Q: A tryptophan on a target loop sits against the binder's helices. What are the two proteins? I have these sequences.

Target: MKLMRSVFEVDEEEMSRLMQPSAGFGIDLAIKRKLWDPACHVLVEDYAAGAVTPRYGVWATGLHIALKGKVQVEYWSSYSMGNWVSGKFVAEPGDAYLLDKGDQLRFTVLSDIPYRHLGILMPAHAFAAEPDESVRPEGEVQSRKREFGKL

Starting binder: GTKAVLKDFLEMVKQHVKMAAVLKPTRAAKIFFLGQVGYIGYMIGRFKKHVEELKEKGEASPEEIKEFREIIKKIEKEYEKFLENVEKLVAQ

Predicted complex (target, then binder):
Amino acid sequence: MKLMRSVFEVDEEEMSRLMQPSAGFGIDLAIKRKLWDPACHVLVEDYAAGAVTPRYGVWATGLHIALKGKVQVEYWSSYSMGNWVSGKFVAEPGDAYLLDKGDQLRFTVLSDIPYRHLGILMPAHAFAAEPDESVRPEGEVQSRKREFGKL
Amino acid sequence: GTKAVLKDFLEMVKQHVKMAAVLKPTRAAKIFFLGQVGYIGYMIGRFKKHVEELKEKGEASPEEIKEFREIIKKIEKEYEKFLENVEKLVAQ
Repeated sequence: MKLMRSVFEVDEEEMSRLMQPSAGFGIDLAIKRKLWDPACHVLVEDYAAGAVTPRYGVWATGLHIALKGKVQVEYWSSYSMGNWVSGKFVAEPGDAYLLDKGDQLRFTVLSDIPYRHLGILMPAHAFAAEPDESVRPEGEVQSRKREFGKL
Repeated sequence: GTKAVLKDFLEMVKQHVKMAAVLKPTRAAKIFFLGQVGYIGYMIGRFKKHVEELKEKGEASPEEIKEFREIIKKIEKEYEKFLENVEKLVAQ
């Protein structure tokens, strides 16, 4: 049993302090984790105003619930390996969208304030272990290199 | 078609190779790229299965199958570069 209190709420000053450049995306991003469990991640994310992410892949089934701001979501679904099932939509507060494992996304923040969503990922990404900067994930990278011959 | 999907994916992997080579080794970057290692590996496996299914069902010519396998080999080569760059990033 794991209780998450006030799951939709964040401290705005904390989110401002968490807002930092994401080296992977080249944009400013803030992440507040509500649940950090191997079976389920629950997090609140702020994407900076005007941010545009690269196209990136999704490794888990996820639900995003838009809380603040406005975002264009471009997607490429891998349902048919012969064609990307692709499209785009705009999410506003109260909207929700489901991510399938294998999907690709690109966010464009349309609002003058950050885009905020609650994300629920199940099962959690195998690689999103609880971050401890003293812990090296070298085994995970090496294991995946060895697994590639089996794909 | 399958060829266009494979070429599009190859371009995405090439972009990941570039990003992993030049970005600062922040905690967020490490988490992100480790996730992308899994995603790209998973999709390579799905593409290989799909190509074998097309061959078995006769839904692609021998020339098309050969071409698809060649693109997958290019994807795998870029993925090896990506793994190398992620290993260096994570070690920092």

A: The target is an AraC-type arabinose-binding/dimerisation domain-containing protein from Alphaproteobacteria, and that tryptophan is its Trp84. Its partner is a 92-residue, three-helix minibinder. Every structure and outcome here is a computed prediction, untested by experiment. Each trial mutates the parent, meaning the best binder so far.

Q: Assume V90I is introduced. Is binding predicted to drop?

A: No, it's predicted to rise, and this becomes the parent. Neither valine nor isoleucine holds a steady target contact at this helix 3 position. The pose shifts, but the contacts don't explain the gain.

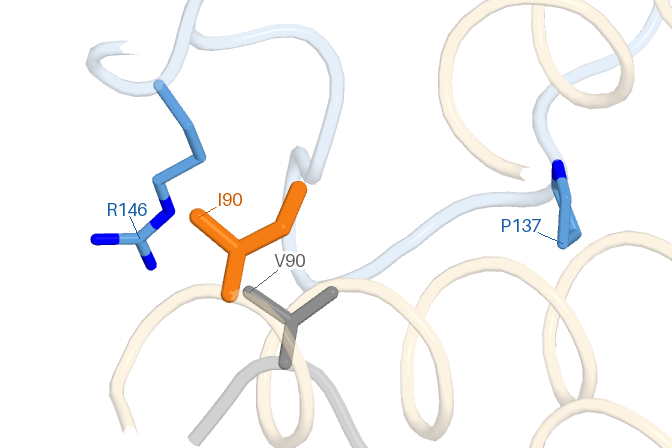
V90I with target Pro137 and Arg146, showing the old side chain in gray, the new one in orange and target residues in blue. These views use one predicted model apiece and draw its polar contacts as dashes; a bond that most other predictions lack is treated as absent in the text.

Q: Is F9L a gain-of-affinity mutation?

A: No, predicted affinity falls sharply, and the parent stays. Phe9 in binder helix 1 only grazes target Trp84 and Gln104, yet the leucine variant has no reliable placement. The ring may support the binder's own packing.

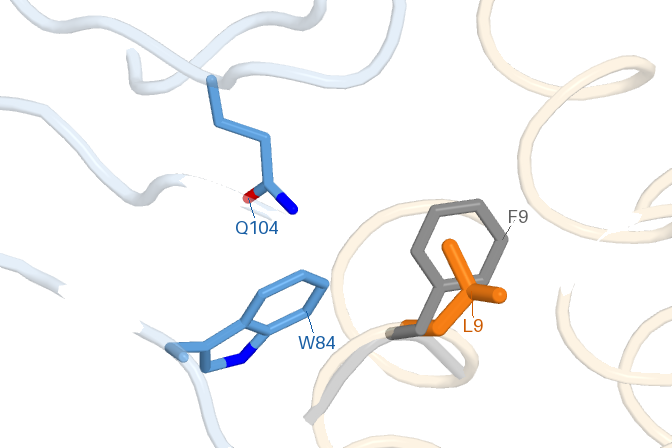
F9L with target Trp84 and Gln104.

Q: Verdict on V5R, M12Q and M19N together?

A: Strongly detrimental, by prediction. Along the parent's helix 1, Val5 rests on target Asn83 and Trp84, Met12 on target Gln104, and Met19 on target Pro54. Making all three polar plausibly spoils a hydrophobic face, but no dependable complex emerges, and no single mutation can be blamed.

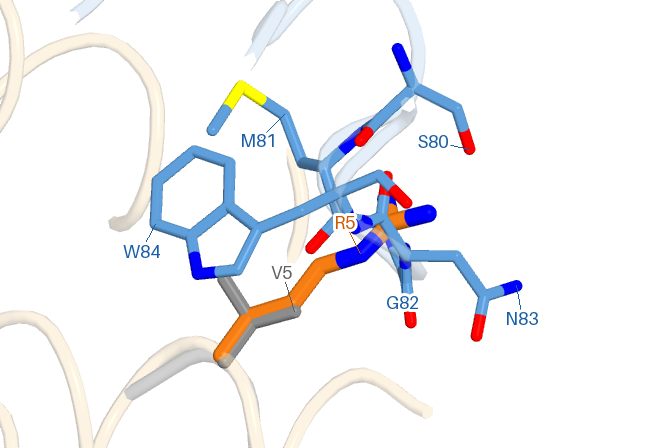
V5R with target Ser80 through Trp84.

Q: Suppose Q36F goes in. Is binding expected to weaken?

A: Yes, it's expected to weaken. Binder Gln36, in helix 2, lies against target Tyr56 and hydrogen-bonds to the backbone of target Gly57. A phenylalanine side chain cannot make that bond, which may be why the variant's docking is uncertain.

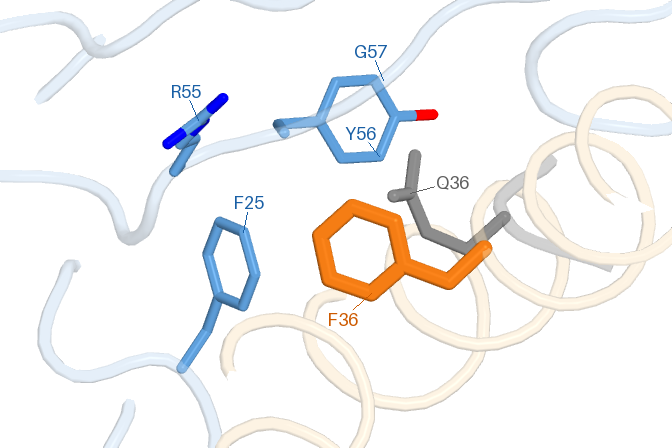
Q36F with target Phe25, Arg55, Tyr56 and Gly57.

Q: Do I31Y, M43L and K48S raise affinity?

A: No, they greatly reduce computed affinity and leave the pose unresolved. In the parent's helix 2, Ile31 meets target Phe127, Met43 meets target Met81, Trp84 and Gly102, and Lys48 has no regular partner. Reshaping either hydrophobic contact could be costly, but the effects can't be separated.

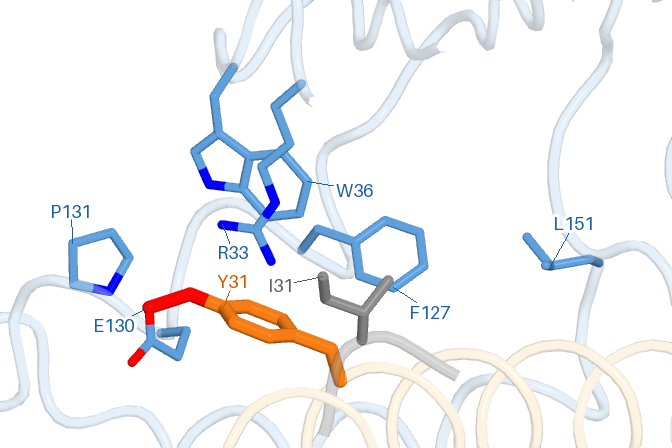
I31Y with target residues including Phe127 and Pro131.

Q: What is the call on G1W?

A: Detrimental to predicted binding. The binder's first residue, Gly1, makes a backbone hydrogen bond to target Asn83. Tryptophan might crowd that loop, though its placement is too doubtful to tell.

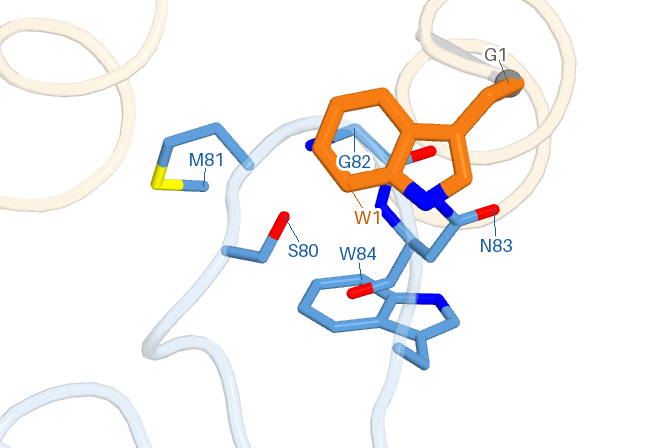
G1W with target Ser80 through Trp84.

Q: With F47L, is binding predicted to drop?

A: Yes, a steep drop is predicted, with no trustworthy pose. Phe47 in binder helix 2 leans on target Met81. Methionine packs well against aromatic rings, and the smaller leucine probably cannot supply the same surface.

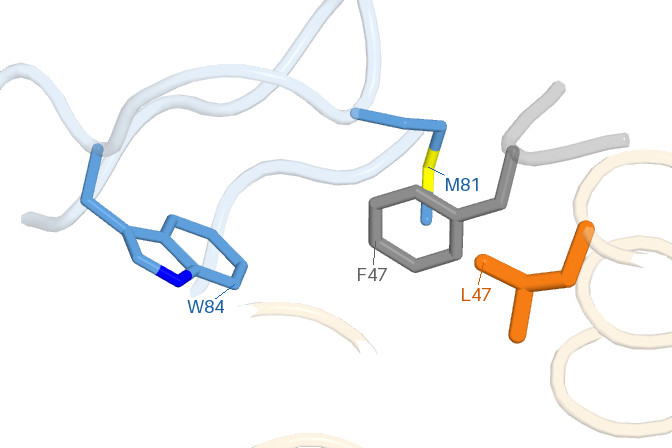
F47L with target Met81 and Trp84.

Q: Does M12F gain affinity?

A: Yes, modelled affinity improves greatly, making this the new parent. Binder Met12 packs against target Gln104 alone, whereas Phe12 also reaches target Arg55 and Tyr56. The pose shifts, and binder Leu23 picks up target Phe25. A broad, flat ring seems to suit the arginine and tyrosine surfaces.

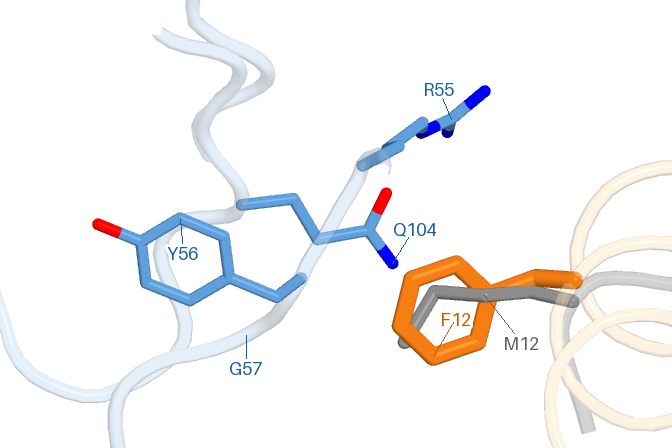
M12F with target Arg55, Tyr56, Gly57 and Gln104.

Q: Verdict on H16Q, V37I and Y39M?

A: Predicted to be very harmful, with no settled docking. Binder His16 and Val37 touch the target only lightly, but Tyr39 in helix 2 covers target Gly57, Val58 and Trp59 and hydrogen-bonds to the target's Gly102 backbone and Gln104. Losing its ring and hydroxyl is the likeliest cause, although that mutation isn't isolated.

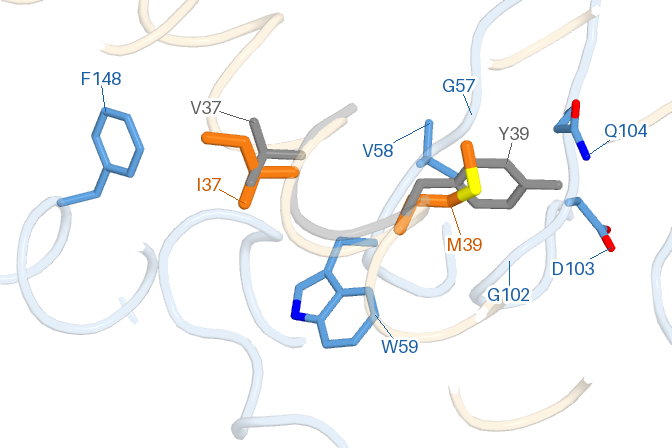
Y39M and V37I with target residues including Trp59, Gly102, Gln104 and Phe148.

Q: Assume I90M is made. Should binding fall?

A: Yes, it's predicted to fall a long way, and the pose becomes unreliable. Binder Ile90 has no stable target contact to lose, so the interface offers no explanation.

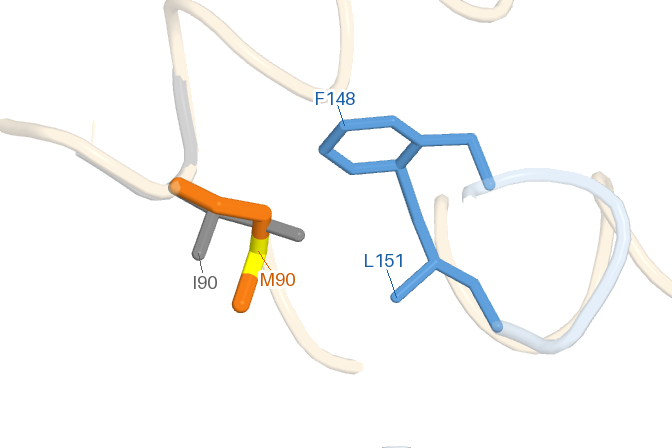
I90M with target Phe148 and Leu151.

Q: Is combining T2L, E84K and E87K a gain for affinity?

A: No, predicted affinity declines. Binder position 2 skims target Met81 and Gly82 either way, and the two helix 3 positions have no steady partner before or after. Binder Met43 does lose its packing against target Met81, which may contribute, but that can't be assigned to one mutation.

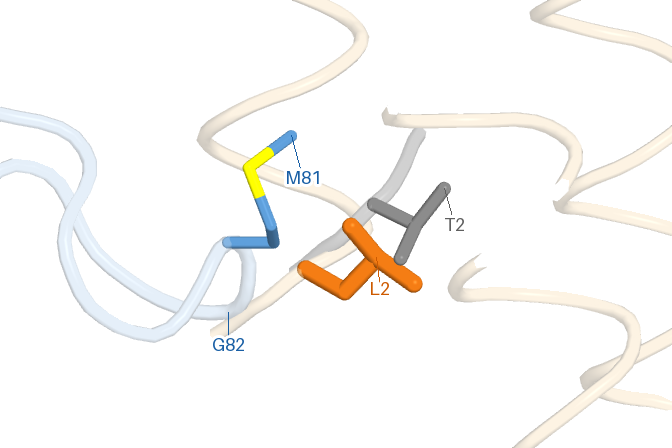
T2L with target Met81 and Gly82.

Q: How is V37T judged?

A: Highly detrimental in the prediction, with no clear bound arrangement. Val37 in binder helix 2 just brushes target Phe148. Threonine has a similar shape, so its hydroxyl may be unwelcome in nonpolar surroundings.

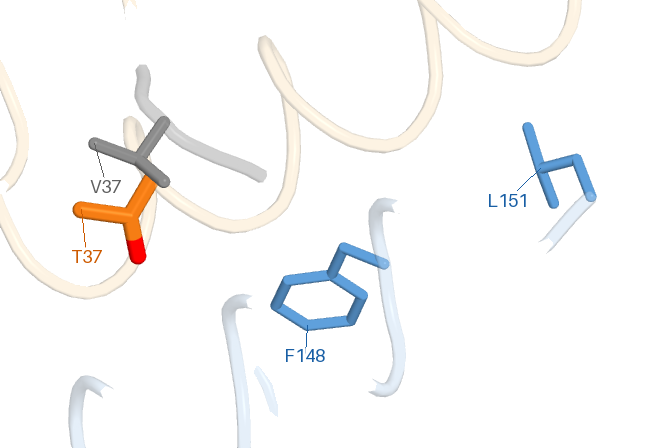
V37T with target Phe148 and Leu151.

Q: If F12R is introduced, is binding predicted to drop?

A: Yes, the predicted loss is large. Binder Phe12 lies against target Arg55, Tyr56 and Gln104, while the arginine variant can't be placed with confidence. A positive charge beside target Arg55 would plausibly be repelled.

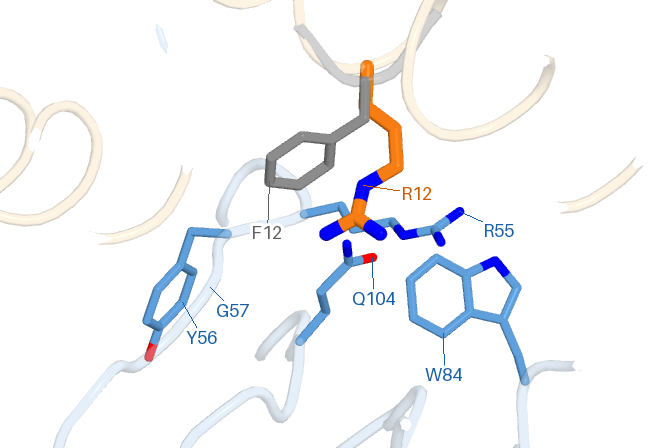
F12R with target residues including Arg55, Tyr56 and Gln104.

Q: Is G35R a gain-of-affinity mutation?

A: Yes, computed affinity improves, and it is carried forward. Gly35 in binder helix 2 hardly reaches target Trp59, whereas Arg35 forms a salt bridge with target Glu45. That charge pairing probably helps, though the pose also moves and binder Met43 gains contact with target Gly102.

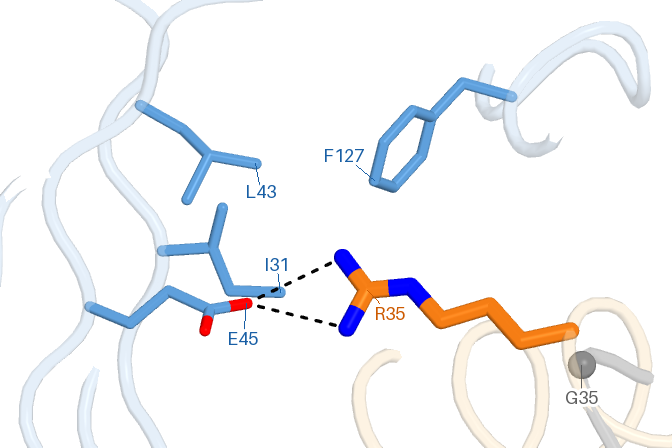
G35R with target Ile31, Leu43, Glu45 and Phe127.

Q: Verdict on the reversal, I90V?

A: Predicted to be about neutral, so the parent keeps Ile90. Valine touches target Pro137, where isoleucine has no steady contact, without evident benefit. Isoleucine's earlier advantage seems to depend on the rest of the design.

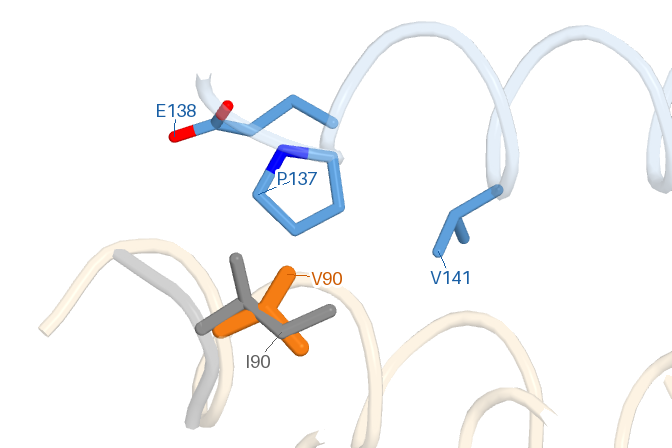
I90V with target Pro137, Glu138 and Val141.

Q: Take F32L, G41P and H50Y together. Is binding expected to drop?

A: No, it's expected to rise, and all three helix 2 mutations join the parent. Binder position 32 keeps target Ile27 and Tyr56 while trading target Pro54 for Leu29. Binder Pro41 grazes target Arg144, Phe148 and Leu151, where glycine has no lasting contact. Binder Tyr50 adds target Gly82 to histidine's contact with Met81. The fit may be closer overall, but no one mutation earns the credit.

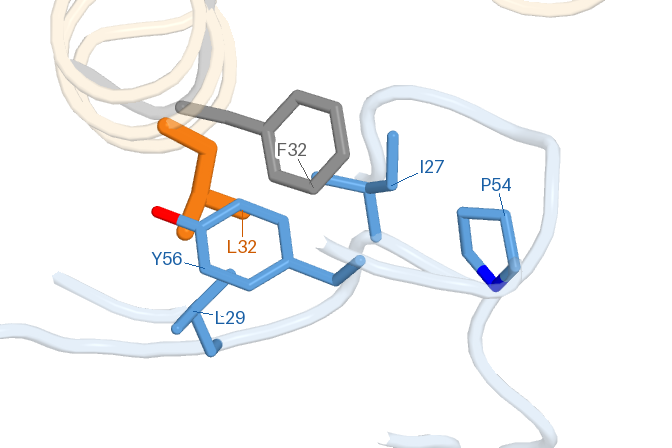
F32L with target Ile27, Leu29, Pro54 and Tyr56.

Q: Does A29L improve affinity?

A: No, it reduces modelled affinity. Ala29 in binder helix 2 sits lightly by target Ala23 and Ile27, while leucine presses on target Ser22. Some contacts form elsewhere, but binder Leu23 loses target Gly24 and Ile27, and binder Arg35 loses target Trp59. The extra bulk may displace neighbouring packing.

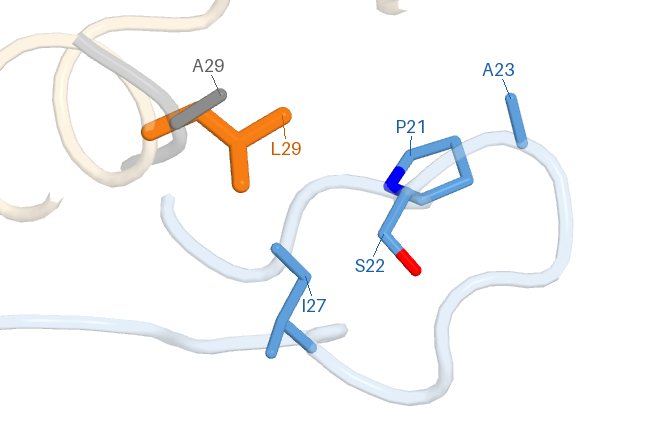
A29L with target Pro21, Ser22, Ala23 and Ile27.

Q: And the verdict on F12V?

A: Severely detrimental to predicted binding. Valine keeps target Arg55 but loses the ring's contacts with target Tyr56 and Gln104. It appears too short to span that patch, and rearranged contacts elsewhere don't compensate.

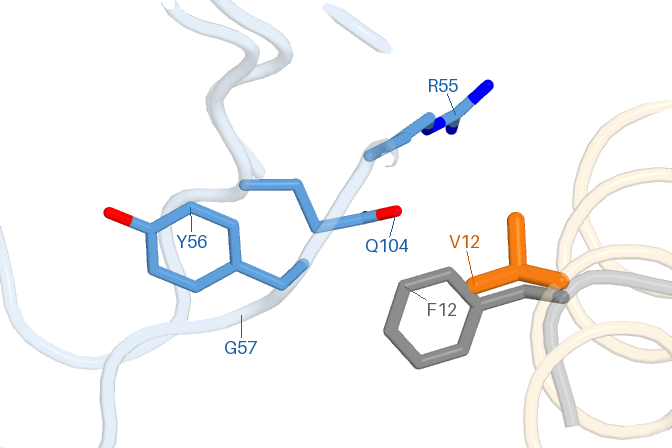
F12V with target Arg55, Tyr56, Gly57 and Gln104.

Q: Which design is best overall?

A: The one carrying M12F, F32L, G35R, G41P, H50Y and V90I. It has a confidently modelled interface and is predicted to bind far better than the starting binder.

Its sequence: GTKAVLKDFLEFVKQHVKMAAVLKPTRAAKILFLRQVGYIPYMIGRFKKYVEELKEKGEASPEEIKEFREIIKKIEKEYEKFLENVEKLIAQ

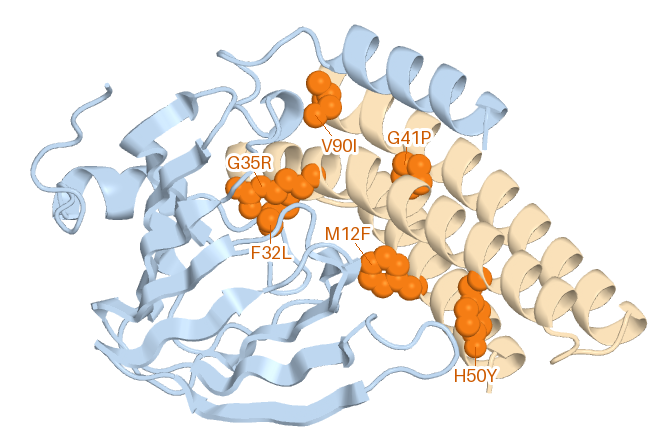
The whole final complex, with the target pale blue, the binder pale orange and side chains that differ from the start as orange spheres.

Q: What does this target want from a binder?

A: The predictions favor an aromatic ring at binder position 12, spanning target Arg55, Tyr56 and Gln104, and a long, positive side chain at 35 to reach target Glu45. They favor keeping binder Gln36 for its hydrogen bond to the target backbone, and binder Phe47 against target Met81.

With less certainty, since the evidence comes from combined mutations, they favor the ring and hydroxyl of binder Tyr39, hydrophobic side chains at 5, 19 and 43, and Leu32, Pro41 and Tyr50 as a set. In the final model, binder Asp8 also bonds to target Arg55 and Trp84, and helix 3 lies along target Lys145 and Phe148.

The predictions disfavor a short or positive side chain at binder position 12, added bulk at 1 or 29, and leucine in place of the rings at 9 or 47. They also warn against threonine at 37 and methionine at 90, so a position with little target contact is not necessarily free to change.